Shaping an antibody Fv against Dictyostelium Vps25

A protein surface that mixes prolines and hydrophobic side chains with lysines, glutamines and acids poses a double problem. A binder must cover the nonpolar groups while compensating any polar group that it strips of water. The target here, vacuolar protein-sorting-associated protein 25 (Vps25) from Dictyostelium discoideum, presents such a surface. All structures and binding outcomes below are computational estimates, and none has been tested by experiment.

The target sequence is: MSNQVFQFPPYYHKEPFFTIQPILNTRKKQFQMWQDLILQYCRYYKIYELDINESIKSNSVLFNNEKINRKLSREALKSIIDDIIENGFAEWVDKEKEKEKEKDKDNNNNNRVLIMWRKPDEWASLIYKWVADCGLLNTVLTVWEIQNGDDSKKQEFHQLNTTILMKSLKVLEKQSKCQTFSQDENVGVKFFSI

The starting Fv is: VH: QVQLQESGPGLVKPSETLSLTCTVSGGSISSYYWTWIRQPPGKGLEWIGYIYYSGSTNYNPSLKSRATISVDTSKNQFSLKLSSVTAADTAVYYCARDTYYYDSSGWYDAFDIWGQGTLVTVSS VL: AIQMTQSPSSLSASVGDRVTITCRASQGIRNYLGWYQQKPGKAPKLLIYAASSLQSGVPSRFAGRGSGTDFTLTISSLQPEDFATYYCLQDYNYPWTFGQGTKVEIK

Predicted starting complex, target first:
């Protein structure tokens, strides 16, 4: 068990940080700071998904500073997440309900969000370098072996979220550095020399 | 004790690019906004623009077409490039840390730490 | 852009005098105003933020007042080390703009 905890930045201890600021220029800075904090926190704890309702309900320390008795409202958190999505560092997970019910205006709830504190092209580079360094080019690996295998235990992509991993492999496929294939419930990947 | 120090050439020819670097010591560049401000000799202060550690920038409209602020977190530095300079760009250039204060009504910006300043002269 | 106009442009005063400097904004800026002191050859130093809040380490003889468009900085008993130029800065809307400065000379 680690004795280290995430070190919050000075602005996390400023009461107005937890209330959407009315002045647009201040709000832009506030949202940039929230984006940075969320991405750094998620990177520190290797969190790839946030559940907005559970974060608020559980009084997650990321969004609830008990020392100063301040927390984000759900509306504020959603506004911040929407901004992060617009900037390309997050995306909604639950999209399927939109196609089933066109008249359900509160569908999706926009609750689960994928957090990409490292983008798929950066993960792609790390994975490819590891494959090359380990002499595994022109061999077949399973997605599970990359994600959970003993040989990847020391790599940053160990236990990487499966959606992000597949996005990263698609980046490599477009570069002709790998090809994915499926057999039954497994996904295999062959990496090529370039 | 966070400290800021500007560095770069003190003399720049007209039409060339002014390039300055601010080195942050005694603290991390992360989690703050970082600003360039200039002062022509015997005149007042002009805000040039800021950069957030993650790369987001904002510029004075009067300089936006010519100014570029960048950050290198691995070196704990941020930089200013000002292109196509003229004699009007002769000034002492300061880097500053933008910090936040607050009360019940709002959130306020202030420059709590400044570099010593460096004079850049544009001369033919 | 929001223009900040300081008055007077310069003044002379004796040690112990009460000095008042004004700053006027071209539009309402609530209390989004800071005051900075600059000594010759030195970088500016933050004195006051949010119109009236004293920065840590700044002597209590400095006081800021005002809101909206009209602001003042008062030095209640001028000291020899207060010889400097003083600037106001608005942080209400971009671009952030300084006043032109008020030079305080000690007789």
């Amino acid at each position: 068990m680690s004795n280290q905890v995430f070190q919050f930045p000075p602005y996390y201890h400023k009461e107005p940080f937890f209330t959407i600021q009315p002045i647009l220029n201040t709000r832009k800075k506030q949202f940039q700071m929230w984006q940075d904090l969320i991405l750094q926190y998620c990177r520190y704890y290797k969190i790839y998904e946030l559940d907005i309702n559970e974060s608020i309900k559980s009084n997650s320390v990321l969004f609830n500073n008990e020392k100063i008795n301040r927390k984000l409202s759900r509306e504020a958190l959603k506004s911040i997440i929407d901004d992060i999505i617009e900037n390309g560092f997050a995306e909604w997970v639950d999209k399927e309900k939109e196609k089933e019910k066109e008249k359900d205006k509160d569908n999706n709830n926009n609750n689960r969000v994928l957090i990409m504190w490292r983008k798929p092209d950066e993960w792609a580079s790390l994975i490819y370098k590891w494959v090359a360094d380990c002499g595994l080019l022109n061999t077949v690996l399973t997605v599970w072996e990359i994600q959970n295998g003993d040989d990847s235990k020391k790599q940053e992509f160990h236990q990487l979220n499966t959606t992000i991993l597949m996005k990263s492999l698609k980046v490599l496929e477009k570069q002709s550095k790998c090809q994915t294939f499926s057999q039954d419930e497994n996904v295999g990947v062959k990496f090529f020399s370039i | 004790q966070v400290q800021l120090q500007e560095s770069g050439p003190g003399l720049v020819k007209p039409s060339e690019t002014l390039s300055l670097t601010c080195t942050v010591s005694g603290g991390s560049i992360s989690s703050y906004y970082w600003t360039w401000i200039r002062q022509p000799p015997g005149k007042g202060l002009e805000w040039i623009g800021y950069i957030y550690y993650s790369g987001s920038t904002n510029y004075n409209p009067s300089l936006k077409s010519r100014a570029t602020i960048s950050v290198d977190t691995s070196k704990n530095q941020f930089s200013l490039k000002l292109s196509s300079v003229t004699a009007a760009d002769t000034a002492v250039y300061y880097c500053a840390r933008d910090t936040y204060y607050y009360d019940s009504s709002g959130w306020y910006d202030a420059f709590d730490i400044w570099g010593q300043g460096t004079l850049v002269t544009v001369s033919s | 852009a929001i223009q900040m106009t300081q008055s007077p442009s310069s003044l002379s005063a004796s040690v112990g005098d009460r000095v008042t400097i004004t700053c006027r904004a071209s539009q309402g800026i609530r209390n989004y105003l800071g005051w900075y002191q600059q000594k010759p050859g030195k970088a500016p130093k933050l004195l006051i933020y949010a119109a009236s809040s004293l920065q840590s380490g700044v002597p209590s003889r400095f006081a800021g007042r005002g809101s909206g468009t009209d602001f003042t900085l008062t030095i209640s008993s001028l000291q020899p080390e207060d010889f400097a130029t003083y600037y106001c800065l608005q942080d209400y809307n971009y671009p952030w703009t300084f006043g032109q400065g008020t030079k305080v000379e000690i007789k």

Binder residues carry the prefix H: for the heavy chain or L: for the light chain, and target residues carry none. Numbering is sequential along each chain.

The starting design has no reliably predicted pose, so its residues have no assignable contacts. The first step combines H:Ser105Thr and H:Tyr108Asp in CDR-H3. The variant ranks just as poorly as the start. Its placement remains uncertain, and neither mutation is kept.

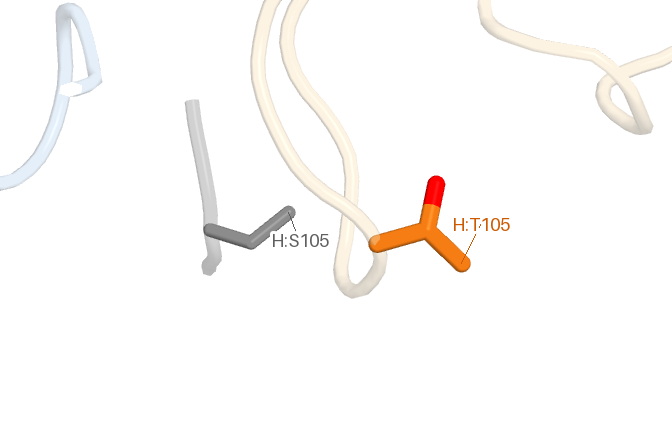
H:Ser105Thr is shown with no target residue near enough to draw; in close-ups, the old side chain is gray, the new one orange and any target residues blue. These views use one predicted model apiece and draw its polar contacts as dashes; the discussion ignores those that don't recur across predictions.

The second step pairs H:Tyr108Asp with L:Ala50Asp in CDR-L2, again on the starting design. The ranking is equally poor. The two added carboxylates produce no dependable pose and are discarded.

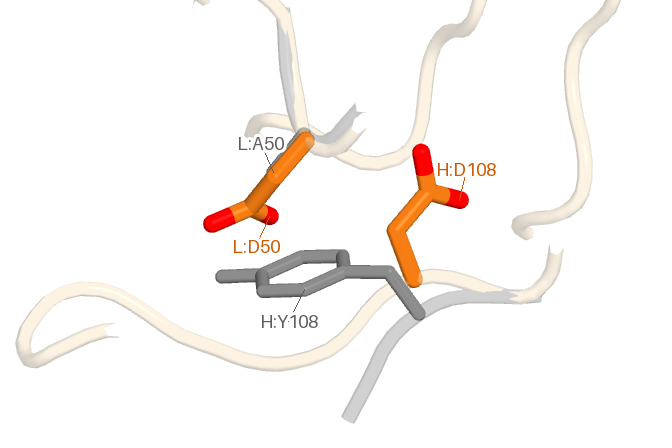
H:Tyr108Asp and L:Ala50Asp appear with no target residue within drawing range.

The third step makes the single mutation H:Ser54Arg in CDR-H2. It ranks no better than the start, which remains the best design so far. With no credible pose, there are no contacts to interpret.

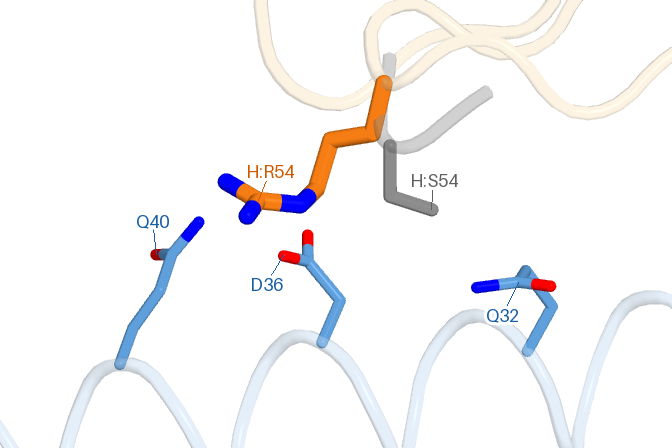
H:Ser54Arg is shown with target Gln32, Asp36 and Gln40.

The fourth step makes the single mutation H:Ser31Tyr in CDR-H1. This variant ranks far better and becomes the best design so far. A defined pose emerges, with the tyrosine lying against Pro9, Pro10 and Tyr11. Because nothing else changes, the gain belongs to this mutation. Proline rings offer good stacking surfaces to aromatic side chains, so tyrosine probably supplies an anchor that serine is too small and polar to provide.

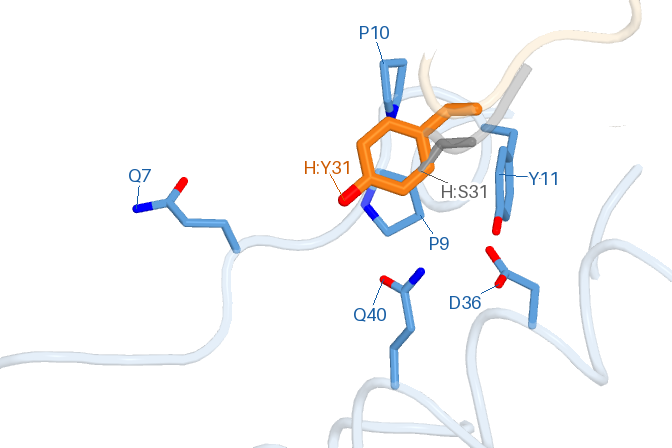
H:Ser31Tyr is shown with target residues including Pro9, Pro10 and Tyr11.

The fifth step combines H:Tyr31Ser, H:Ser56Glu and H:Tyr108Asp. Beforehand, H:Tyr31 covers the proline patch, H:Ser56 in CDR-H2 rests on Gln32 and hydrogen-bonds to it, and H:Tyr108 has no consistent partner. The result ranks far worse and is dropped. The pose becomes uncertain, most plausibly through loss of the ring at H:31, although the other mutations may contribute.

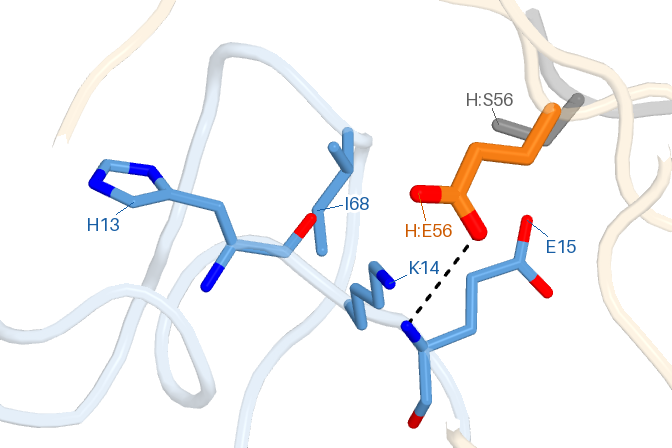
H:Ser56Glu is shown with target His13, Lys14, Glu15 and Ile68, the old binder overlaid on the new pose.

The sixth step introduces H:Ser56Glu, H:Asn58Asp and H:Asp103Asn. Of the old residues, H:Ser56 bonds to Gln32, H:Asn58 grazes Lys28, and H:Asp103 makes no lasting contact. This combination ranks far worse than the best design so far and is not kept. H:Asp58 forms a salt bridge with Lys28, and L:Tyr94 gains a hydrogen bond to Lys29. However, H:Glu56 touches Gln32 without the hydrogen bond, H:Asn103 remains unengaged, H:Tyr50 leaves Lys29, and H:Trp107 leaves Pro16 and Phe17. The lost packing may outweigh the new polar contacts, but no single mutation can be blamed.

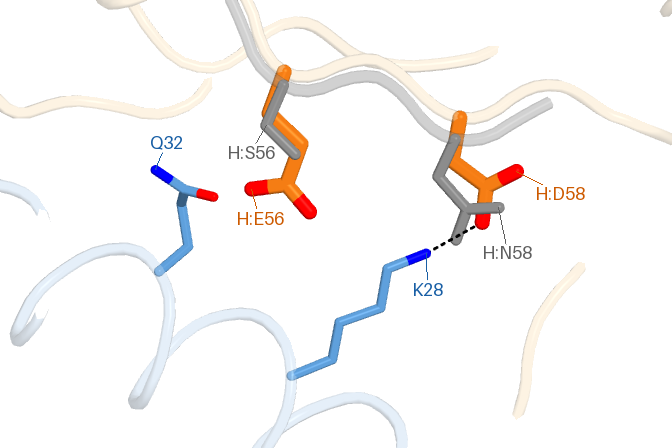
H:Ser56Glu and H:Asn58Asp are drawn with target Lys28 and Gln32.

The seventh step joins H:Tyr31Ser, H:Ser54Arg and H:Tyr108Asp. H:Tyr31 sits on Pro9, Pro10 and Tyr11, whereas H:Ser54 only brushes Gln32 and Asp36 and H:Tyr108 lacks a regular contact. Ranking far worse, the variant is set aside. It has no trustworthy pose, which suggests that arginine near Asp36 cannot make up for the tyrosines removed.

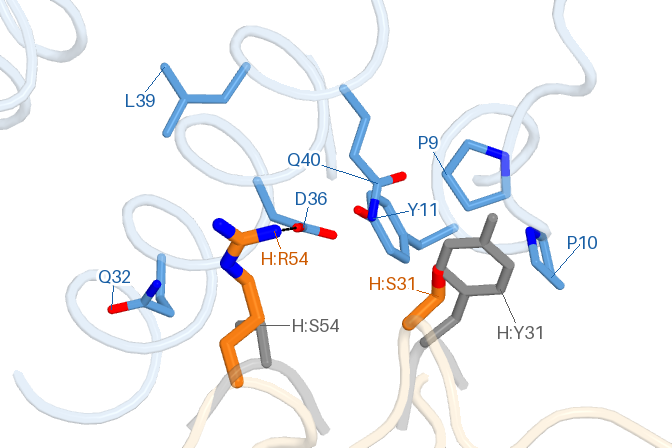
H:Tyr31Ser and H:Ser54Arg are shown with target residues including Pro9, Pro10, Tyr11, Gln32 and Asp36.

In the eighth step, H:Tyr31Ser and H:Tyr108Asp accompany L:Trp96Tyr in CDR-L3. The old heavy-chain residues are placed as before, and L:Trp96 lies against Lys29. The design ranks far worse and is rejected. Its pose is unresolved, and since the change at H:31 could account for that, little is learned about L:96.

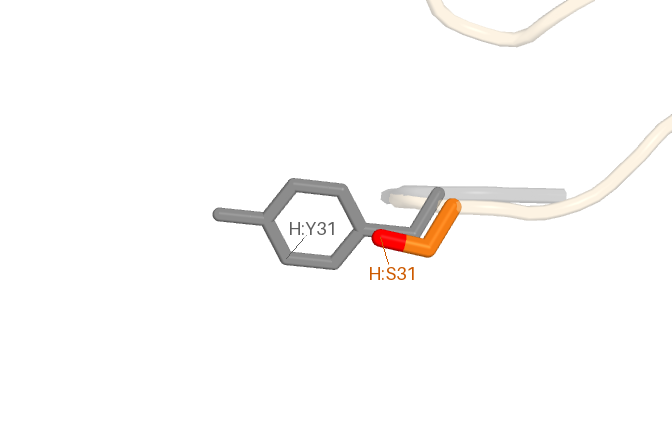
H:Tyr31Ser is shown with the old binder overlaid on the new pose and no target residue close enough to draw.

The ninth step combines H:Tyr31Ser and H:Tyr108Asp with L:Ala50Lys. Among the replaced residues, only H:Tyr31, on the proline patch, steadily touches the target. The ranking is again far worse, leaving the H:Ser31Tyr single mutant as the best design so far. No firm pose survives, as expected if that ring anchors the complex.

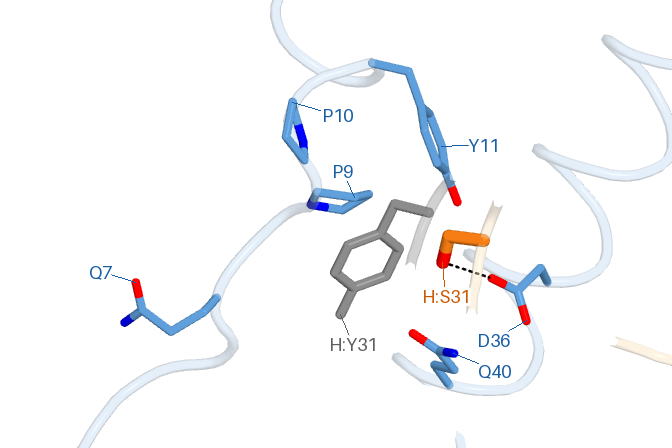
H:Tyr31Ser is drawn with target Gln7, Pro9, Pro10, Tyr11, Asp36 and Gln40.

The tenth step makes H:Tyr31Trp, H:Asn58Asp and H:Thr99Tyr. The tyrosine contacts Pro9, Pro10 and Tyr11, the asparagine just reaches Lys28, and the threonine has no stable partner. The variant ranks slightly better, and all three mutations are carried forward. H:Trp31 keeps the tyrosine's contacts and extends to Phe6, Asp36 and Gln40. H:Asp58 forms a salt bridge with Lys28, H:Tyr99 skims Lys14, and H:Tyr52 gains a hydrogen bond to Asp36. The larger indole plausibly covers the patch more fully, though its share of the small gain is not isolated.

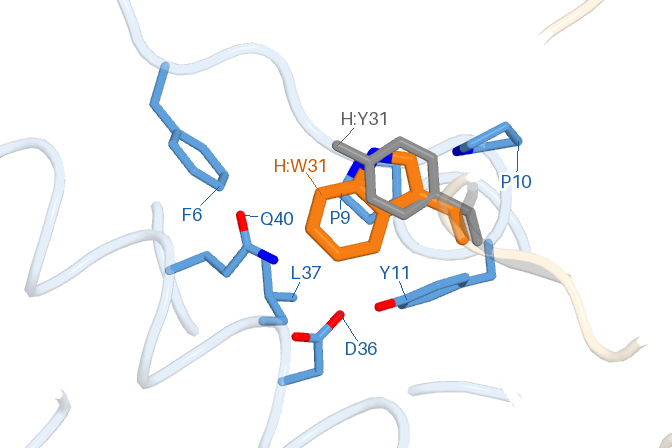
H:Tyr31Trp is shown with target Phe6, Pro9, Pro10, Tyr11, Asp36, Leu37 and Gln40.

The eleventh step applies H:Trp31Ser, H:Tyr99Thr and H:Tyr108Asp. H:Trp31 spans the broadened patch, H:Tyr99 lightly touches Lys14, and H:Tyr108 has no persistent contact. This design ranks far worse and is abandoned. It cannot be placed reliably even with H:Asp58 present, so that acid seems unable to hold the complex once these rings are gone.

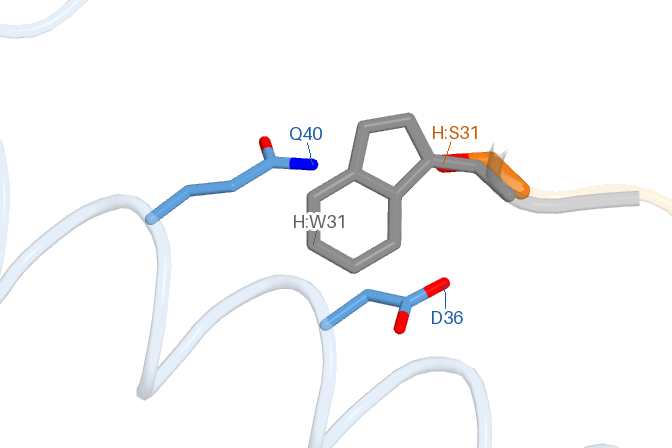
H:Trp31Ser is shown with target Asp36 and Gln40, the old binder overlaid on the new pose.

The twelfth step brings together H:Ser56Glu, H:Tyr102Lys and H:Ser105His. H:Ser56 rests on Gln32, H:Tyr102 lies on Lys14 and Pro16, and H:Ser105 has no regular partner. The ranking is about the same, so the best design so far stands. H:Lys102 preserves the packing and adds a salt bridge to Glu15, H:Glu56 hydrogen-bonds to Gln32, and H:His105 stays unengaged. Elsewhere, H:Tyr99 and the backbone of H:Tyr100 gain hydrogen bonds to Lys14, and H:Trp31 trades Pro10 for Leu37. The H:Asp58 salt bridge and the contact of H:Tyr50 with Lys29 disappear, so gains and losses may cancel.

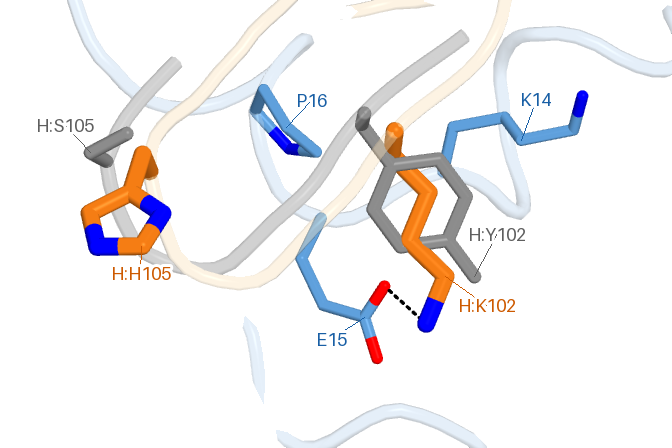
H:Tyr102Lys and H:Ser105His are drawn with target Lys14, Glu15 and Pro16.

The thirteenth step pairs H:Asp103Asn with H:Ser105His. The aspartate grazes Pro16, while the serine has no lasting contact. The variant ranks roughly level and is not adopted. Neither new side chain engages the target consistently, which probably explains the indifference. H:Ser54 gains a hydrogen bond to Gln32 as H:Trp107 loses contact with Pro16.

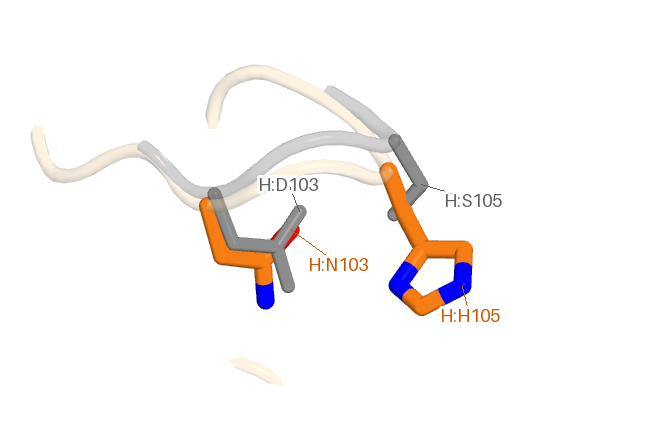
H:Asp103Asn and H:Ser105His appear with no target residue near enough to draw.

The fourteenth step makes H:Tyr100Trp, L:Tyr32Phe and L:Tyr92Val. H:Tyr100 lies against Tyr11, Lys14 and Met33, and both light-chain tyrosines touch Ile23. Together the mutations rank slightly better and are kept. H:Trp100 retains Met33 but shifts to Lys29 and Gln30, L:Phe32 and L:Val92 stay on Ile23, and H:Trp31 adds Leu37. Nonpolar partners may suit the isoleucine, and the indole may fit well along the helix, but these effects cannot be separated.

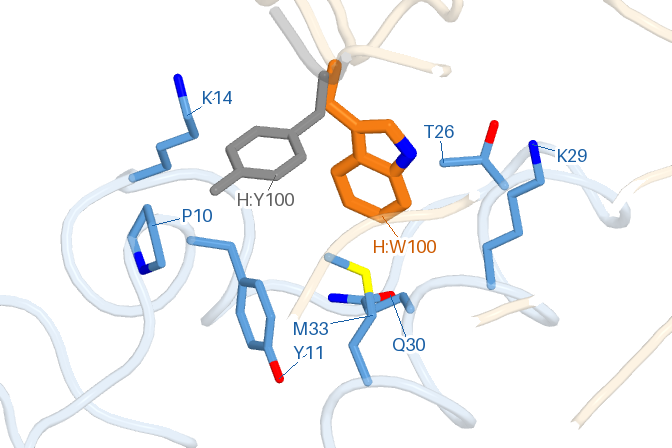
H:Tyr100Trp is shown with target residues including Tyr11, Lys14, Lys29, Gln30 and Met33.

This design is the best overall, carrying H:Ser31Trp, H:Asn58Asp, H:Thr99Tyr, H:Tyr100Trp, L:Tyr32Phe and L:Tyr92Val. It ranks far better than the start, and its interface is predicted with moderate confidence.

Its sequence is: VH: QVQLQESGPGLVKPSETLSLTCTVSGGSISWYYWTWIRQPPGKGLEWIGYIYYSGSTDYNPSLKSRATISVDTSKNQFSLKLSSVTAADTAVYYCARDYWYYDSSGWYDAFDIWGQGTLVTVSS VL: AIQMTQSPSSLSASVGDRVTITCRASQGIRNFLGWYQQKPGKAPKLLIYAASSLQSGVPSRFAGRGSGTDFTLTISSLQPEDFATYYCLQDVNYPWTFGQGTKVEIK

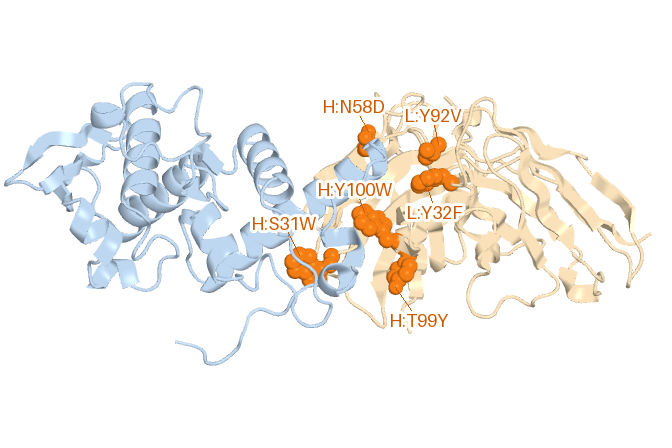
The whole complex is shown with the target pale blue, the binder pale orange and the side chains that differ from the start as orange spheres.

Above all, the predictions favor a large aromatic side chain at H:31, against Pro9, Pro10 and Tyr11. Tyrosine suffices for the large gain, and tryptophan also reaches Phe6, Asp36, Leu37 and Gln40. A second focus is Lys29, whose charge is met by H:Asp98 and H:Asp109 while H:Tyr33, H:Tyr50, H:Trp100 and L:Trp96 surround it. H:Tyr52 and H:Tyr53 offer rings and hydrogen bonds around Tyr11 and Asp36, H:Tyr102 and H:Trp107 cover the region around Pro16, and nonpolar residues at L:32 and L:92 meet Ile23. These further preferences rest mainly on modelled contacts, as none is tested alone.

The predictions disfavor serine at H:31, although every return to it also carries H:Tyr108Asp. They also disfavor H:Ser56Glu, H:Asn58Asp and H:Asp103Asn together, even though each is tolerated in other company, and they show no benefit from the changes tried at H:103 and H:105. Added salt bridges do not reliably improve the ranking, so the favored design keeps its aromatic packing intact and adds charge only where that packing survives.